Student: The target is a DUF1643 domain-containing protein from Cyanophyceae: MPYKQRLYPWVLVRLLPKMQGVTVAQYRSRSDADGHLCILRRLMPNAQFVVMFNPGLPPEYQQNSR

The starting nanobody, numbered sequentially along its chain, is: EVQLVESGGGLVQPGRSLTLSCAASGFSVSTNVVTWYRQAPGKQRELVAFILPSLIEEADSVKGRFTISRDNAKNSIYLQMNSLRPEDTALYYCAAYLLKGPGSPDYLDYWGQGTQVTVSS

Modelled complex:
Amino acid sequence: MPYKQRLYPWVLVRLLPKMQGVTVAQYRSRSDADGHLCILRRLMPNAQFVVMFNPGLPPEYQQNSR
Amino acid sequence: EVQLVESGGGLVQPGRSLTLSCAASGFSVSTNVVTWYRQAPGKQRELVAFILPSLIEEADSVKGRFTISRDNAKNSIYLQMNSLRPEDTALYYCAAYLLKGPGSPDYLDYWGQGTQVTVSS
Repeated sequence: MPYKQRLYPWVLVRLLPKMQGVTVAQYRSRSDADGHLCILRRLMPNAQFVVMFNPGLPPEYQQNSR
Repeated sequence: EVQLVESGGGLVQPGRSLTLSCAASGFSVSTNVVTWYRQAPGKQRELVAFILPSLIEEADSVKGRFTISRDNAKNSIYLQMNSLRPEDTALYYCAAYLLKGPGSPDYLDYWGQGTQVTVSS
């Protein structure tokens, strides 16, 4: 069973204009994601970054388009 | 021991190019935030560019002219500087931000000694 996607469930996302988001990095722990969030906010105080929990979807969710 | 060693600075004519290198030891450039800063005489230190695994960002003042890159095999970060101008004259620093450990979002910053870039006719 493919559980590799759940090893890095914490996602750092840069929010862009027009409600777009770009994944910047993924982490095994929230504390690492929060640490890099703090660093990025210092480096780019006018940019918007967030940390999200994204454990990955089982293949069923990805294929259940009807 | 964390160390950052910059190289590649020098005196160049306007419009020319230089590549700065930052050799890192004691940590991996592939998983950490690594940056280039510059400081001209009498001015505040200025962010030039930084890199993460999936994000590369150059400051607006150098976009289109400077490019940051990473070589994981050599554990090094580079700054390619094209179309150099006299206002790019500065001491350029490589810096790294290392997380203190699990359960803490705190970090420590480490700095190199810098490499001088002088753009002059």

Tutor: Every structure and every effect on binding here is a computational judgment of a predicted interface, with nothing measured.

Student: The first round is T35W/L55F, in the binder's CDR1 and CDR2. The start has no reliable pose, so the partners of Thr35 and Leu55 are unknown. What happens to binding when the binder carries both?

Tutor: Predicted binding deteriorates, and the start remains the template, the best design so far. The variant can't be placed reliably either, so no contacts explain why these larger aromatic residues fare worse together.

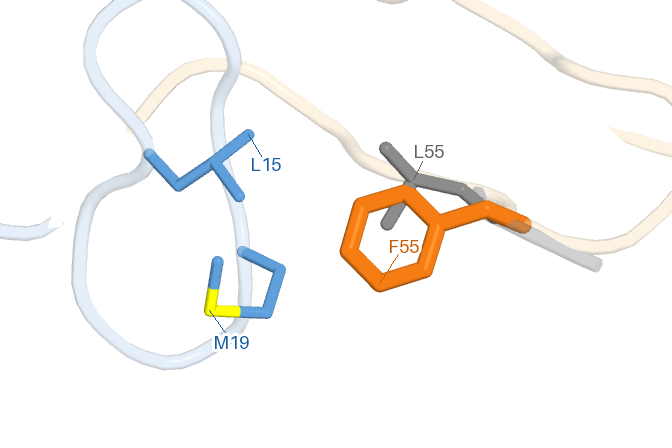
L55F near target Leu15 and Met19, with the old binder laid onto the new pose, the old side chain gray, the new one orange and target residues blue. The close-ups each come from a single predicted structure, whose polar contacts are dashed; the text goes by what most predictions agree on, which may be fewer bonds.

Student: Does V33S/S54V cost us anything? Binder Val33 in CDR1 and Ser54 in CDR2 have no known partners.

Tutor: Yes, binding is predicted to fall. One site becomes more polar and the other more hydrophobic, but the pose stays uncertain and neither substitution can be singled out.

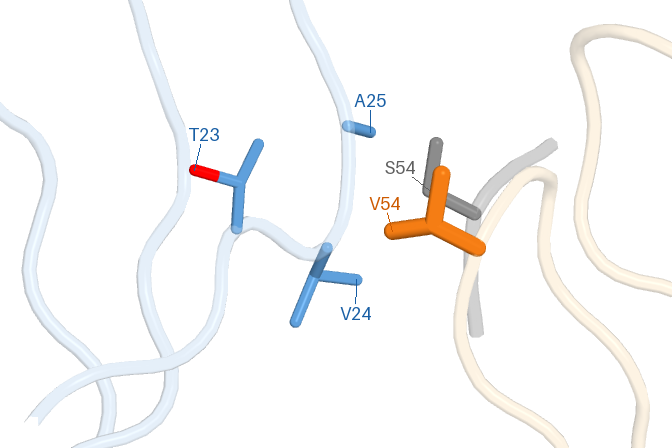
S54V beside target Thr23, Val24 and Ala25.

Student: What does S104E/Y107R do to binding? It puts opposite charges at CDR3 positions whose contacts are unresolved.

Tutor: Nothing notable; predicted binding holds steady. The added charges bring no dependable pose, and the template stays.

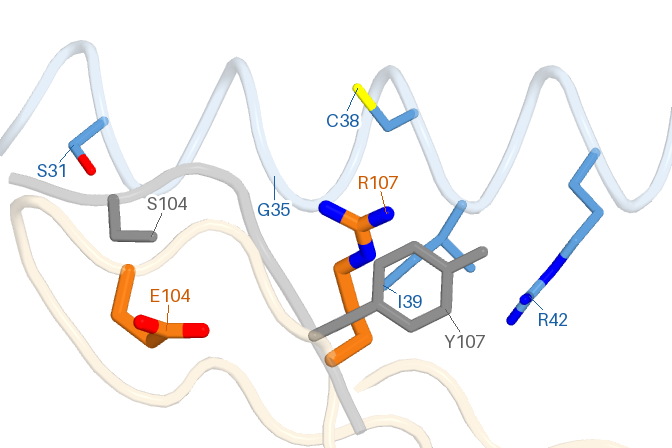
S104E/Y107R with target Ser31, Gly35, Cys38, Ile39 and Arg42.

Student: Evaluate the effect of P105S on affinity. This CDR3 proline also has no assigned partner.

Tutor: No discernible effect is predicted. Serine allows more backbone freedom than proline, but the binder still lacks a clear placement.

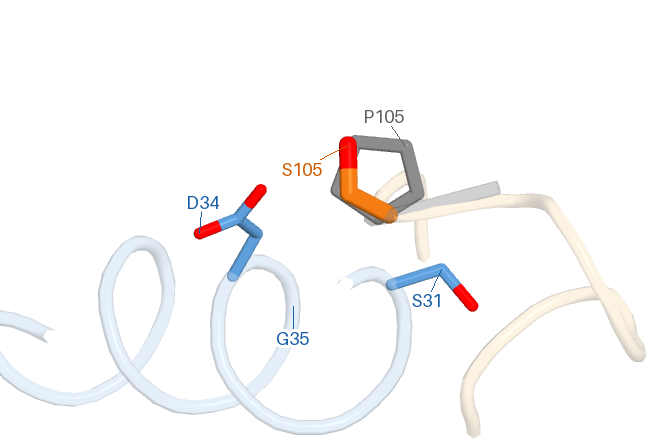
P105S near target Ser31, Asp34 and Gly35.

Student: How would binding shift with N32T/V33L, at neighboring CDR1 positions with undetermined contacts?

Tutor: It is not expected to shift. Both substitutions keep the general character of the old residues, and the pose remains unresolved. The start is still the template.

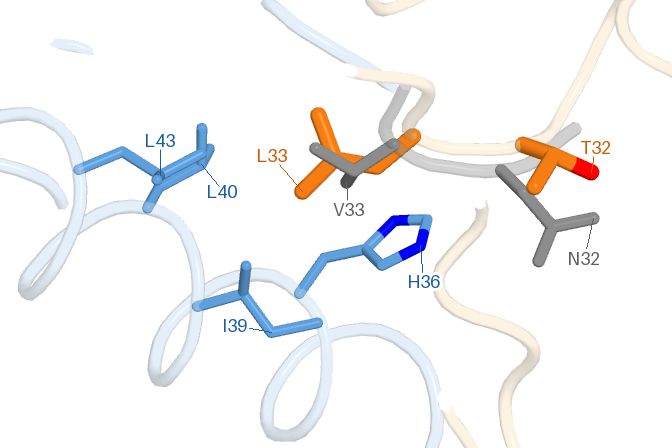
N32T/V33L with target His36, Ile39, Leu40 and Leu43.

Student: I'm thinking about S54R, at that CDR2 serine with no known partner. Worth it?

Tutor: Probably, yes. A gain in binding is predicted, and this becomes the template. A credible pose appears, with binder Arg54 resting against Val24 on a target strand and their backbones hydrogen bonding. That bond needs no particular side chain, so the long arginine may help by settling the loop along the strand.

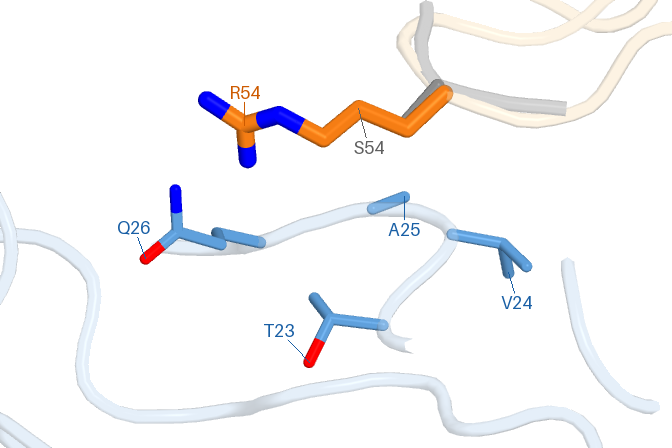
S54R alongside target Thr23, Val24, Ala25 and Gln26.

Student: Binder Leu52 in CDR2 touches target Leu40, while Tyr97 in CDR3 lies against target Ile39 and Leu43. What happens with L52R/Y97P?

Tutor: Predicted binding deteriorates sharply, and the pose is no longer trustworthy. Both old residues cover hydrophobic side chains on a target helix. Burying a charge there could be costly, as could trading a ring for a backbone-constraining proline.

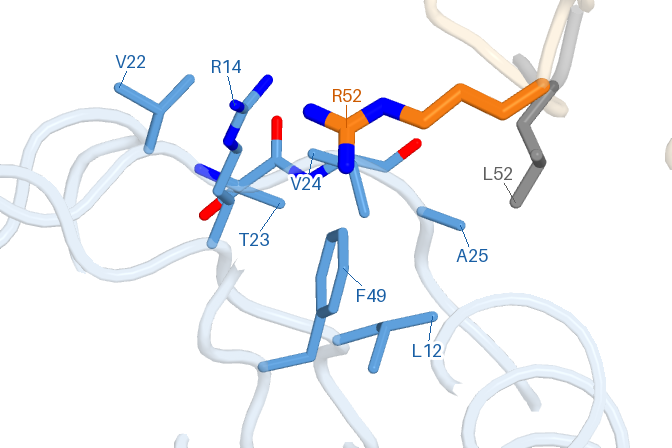
L52R laid onto the earlier design's pose, with target residues including Leu12, Arg14, Val24 and Phe49.

Student: Binder Glu57 in CDR2 forms a salt bridge with target Arg14 and touches Met44. Does E57L cost us anything?

Tutor: Yes, computed binding drops and the placement becomes uncertain. Leucine might suit methionine, but it cannot pair with arginine, which suggests that the negative charge matters.

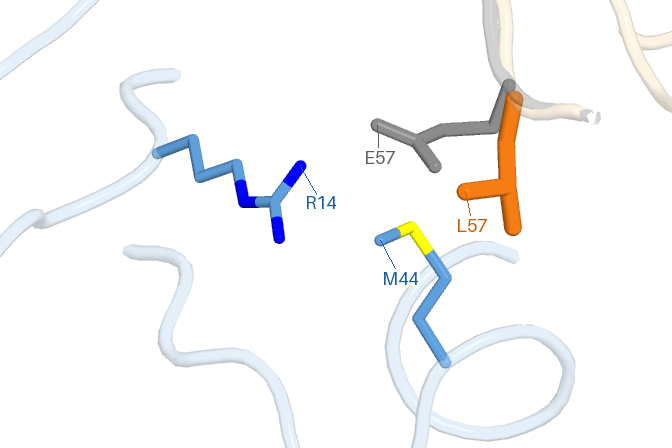
E57L with target Arg14 and Met44.

Student: Binder Arg54 packs and hydrogen bonds with target Val24. What does R54K do?

Tutor: Modelled binding holds steady, so arginine stays. Lysine keeps both interactions with Val24 and also touches target Thr23. Either long, positive side chain seems to serve.

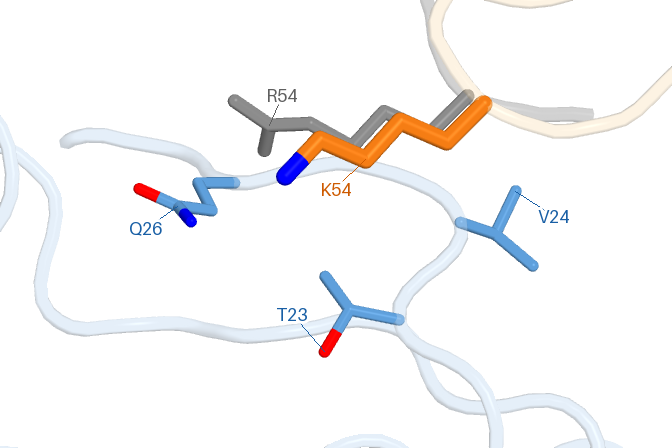
R54K beside target Thr23, Val24 and Gln26.

Student: Evaluate R54L/L99Q. Besides that arginine at target Val24, it replaces CDR3 Leu99, which sits against Asp32, Gly35 and His36 on the target helix.

Tutor: Predicted affinity decreases, and no reliable pose remains. Leucine may be a poor stand-in for arginine, or polar glutamine may fit the helix less well. This round can't separate the two.

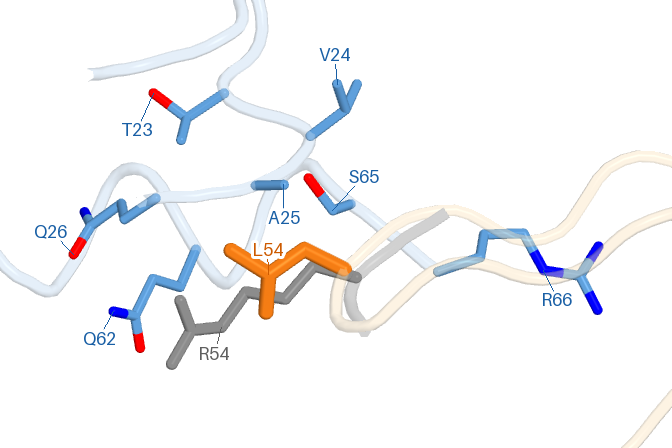
R54L with target residues including Thr23, Val24, Ala25 and Gln26.

Student: How would binding shift with Y97F alone, where the binder's tyrosine covers target Ile39 and Leu43?

Tutor: It is predicted to weaken, and the pose becomes doubtful. Phenylalanine keeps the ring, so the hydroxyl appears to matter, though tyrosine's packing contacts don't explain why.

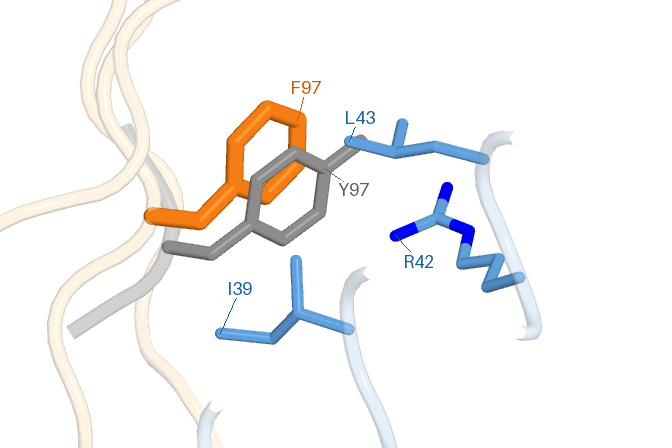
Y97F near target Ile39, Arg42 and Leu43.

Student: Binder Val33 touches target His36 and Ile39. Is V33T worth it?

Tutor: Probably not; binding is predicted to fall, leaving no clear pose. Threonine has nearly valine's shape, with a hydroxyl replacing a methyl, so polarity beside Ile39 is the likely problem.

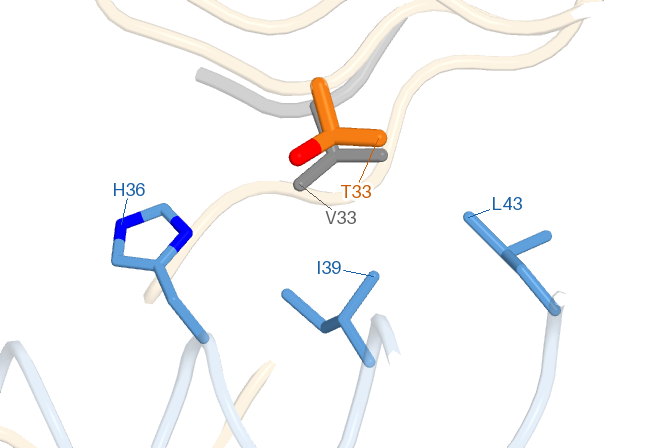
V33T with target His36, Ile39 and Leu43.

Student: What happens when the binder carries L52M/D109V? Leu52 touches target Leu40, while Asp109 in CDR3 has no consistent target contact.

Tutor: Predicted binding improves greatly, and both substitutions join S54R in the template. Met52 reaches target Val24 and His36 as well as Leu40, although binder Tyr107 loses a hydrogen bond to target Arg42. Flexible methionine may fill the space between strand and helix. Val109 makes no lasting target contact, but could alter how CDR3 sits, so neither gets sole credit.

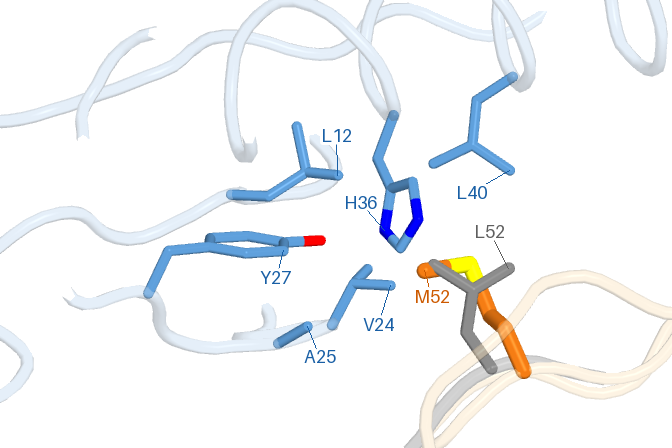
L52M among target Leu12, Val24, Tyr27, His36 and Leu40.

Student: Binder Phe50 in CDR2 nestles against target Leu40, Leu43 and Met44. Does F50W cost us anything?

Tutor: Yes, a large loss of binding is predicted. Tryptophan still meets Leu43 and Met44 but loses Leu40. The bigger ring probably cannot seat as deeply in this hydrophobic patch.

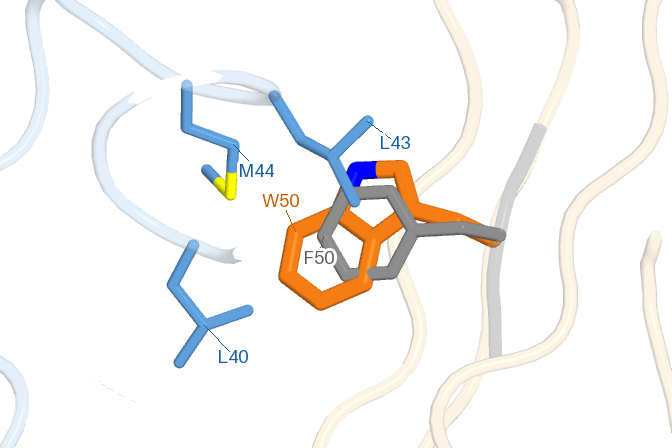
F50W with target Leu40, Leu43 and Met44.

Student: What does L99K/Y107F do? Binder Leu99 covers target Asp32, Gly35 and His36, and Tyr107 touches target Ile39.

Tutor: It weakens predicted binding severely. Lys99 forms a salt bridge with Asp32 but gives up leucine's packing, and binder Pro105 loses contact with target Asp34. Phe107 touches target Ile39 and Arg42. The charge pair may be poor compensation for a close fit along the helix, though the missing tyrosine hydroxyl could contribute too.

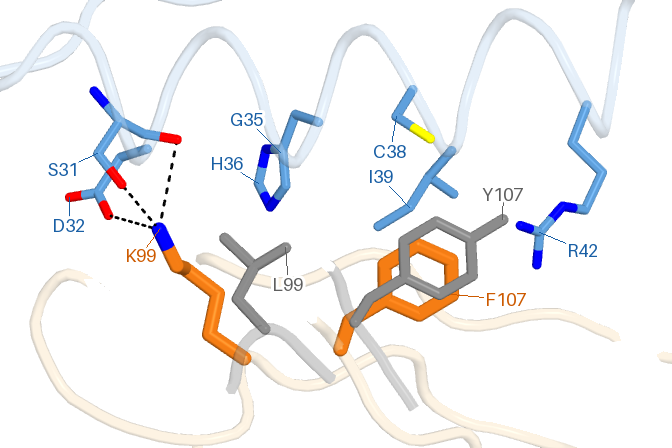
L99K/Y107F with target residues including Asp32, Gly35, His36, Ile39 and Arg42.

Student: Evaluate M52L/P53G in CDR2. Met52 contacts target Val24, His36 and Leu40, while Pro53 only grazes Val24.

Tutor: Computed affinity increases, making this the template. Leu52 keeps methionine's partners and Gly53 still just brushes Val24. Binder Val33 no longer packs against His36, nor Arg54 against Val24, so the contacts don't explain the gain. Perhaps glycine relaxes the loop and lets leucine reach further than before, but that effect isn't isolated.

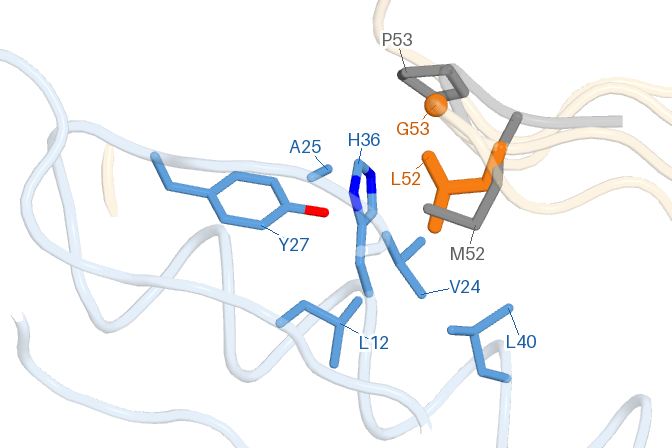
M52L/P53G among target Leu12, Val24, Tyr27, His36 and Leu40.

Student: Binder Thr31 in CDR1 hardly reaches target His36, and Tyr107 leans on target Ile39. How would binding shift with T31Q/Y107W?

Tutor: No shift is predicted, so the template stays. Gln31 touches target Asn64 and hydrogen bonds to its backbone, Trp107 covers target Cys38 and Ile39, and binder Pro105 now meets target Ser31. Extra contacts need not improve a design, perhaps because ordering flexible groups has its own cost.

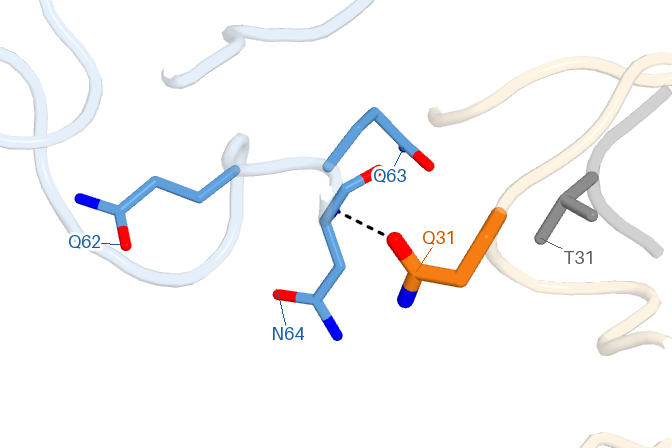
T31Q near target Gln62, Gln63 and Asn64.

Student: Binder Leu108 in CDR3 has no persistent contact with the target. Is L108I worth it?

Tutor: Not for binding; no change is expected. Isoleucine finds no regular partner either, as one might expect for a conservative substitution outside the contact surface. Leucine stays.

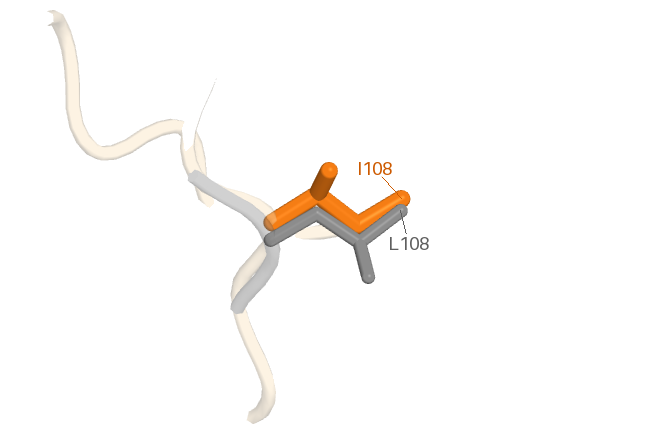
L108I, with no target residue close enough to be drawn.

Student: Which design comes out best overall?

Tutor: The one carrying P53G/S54R/D109V, which is predicted to bind far better than the start: EVQLVESGGGLVQPGRSLTLSCAASGFSVSTNVVTWYRQAPGKQRELVAFILGRLIEEADSVKGRFTISRDNAKNSIYLQMNSLRPEDTALYYCAAYLLKGPGSPDYLVYWGQGTQVTVSS

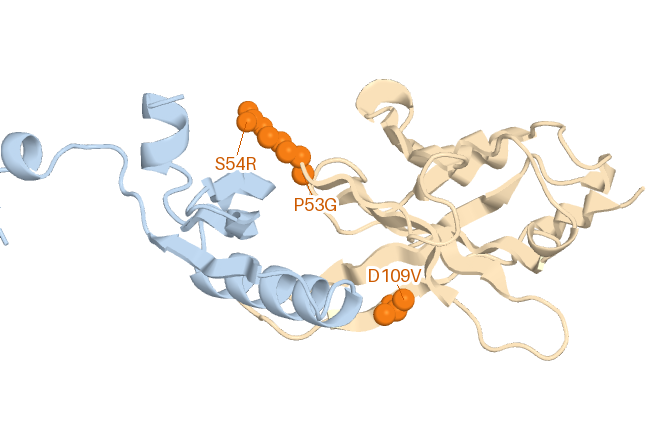
The whole final complex, with the target pale blue, the binder pale orange and the side chains that differ from the start as orange spheres.

Student: So what does this target want from a binder?

Tutor: The predictions favor close hydrophobic packing over the target's helical Ile39, Leu40 and Leu43. Binder Val33, Phe50, Tyr97, Tyr107 and framework Leu47 supply it, while Leu52 and Leu55 span from Leu40 to the target strand at Val24. Binder Leu99 covers the helix around target Gly35, and the backbone of Gly103 hydrogen bonds to target Ser31.

They also favor an acidic residue at binder position 57, facing target Arg14, and arginine or lysine at 54, where the backbone pairs with target Val24. Binder Gly53 and Val109 belong to the best design, though each arrives with another substitution.

They disfavor enlarging binder Phe50 to tryptophan, making Val33 polar, removing the hydroxyl of Tyr97 or replacing Glu57 with leucine. With less certainty, because the evidence comes from paired substitutions, they also argue against arginine at 52, proline at 97, and polar or charged residues at 99.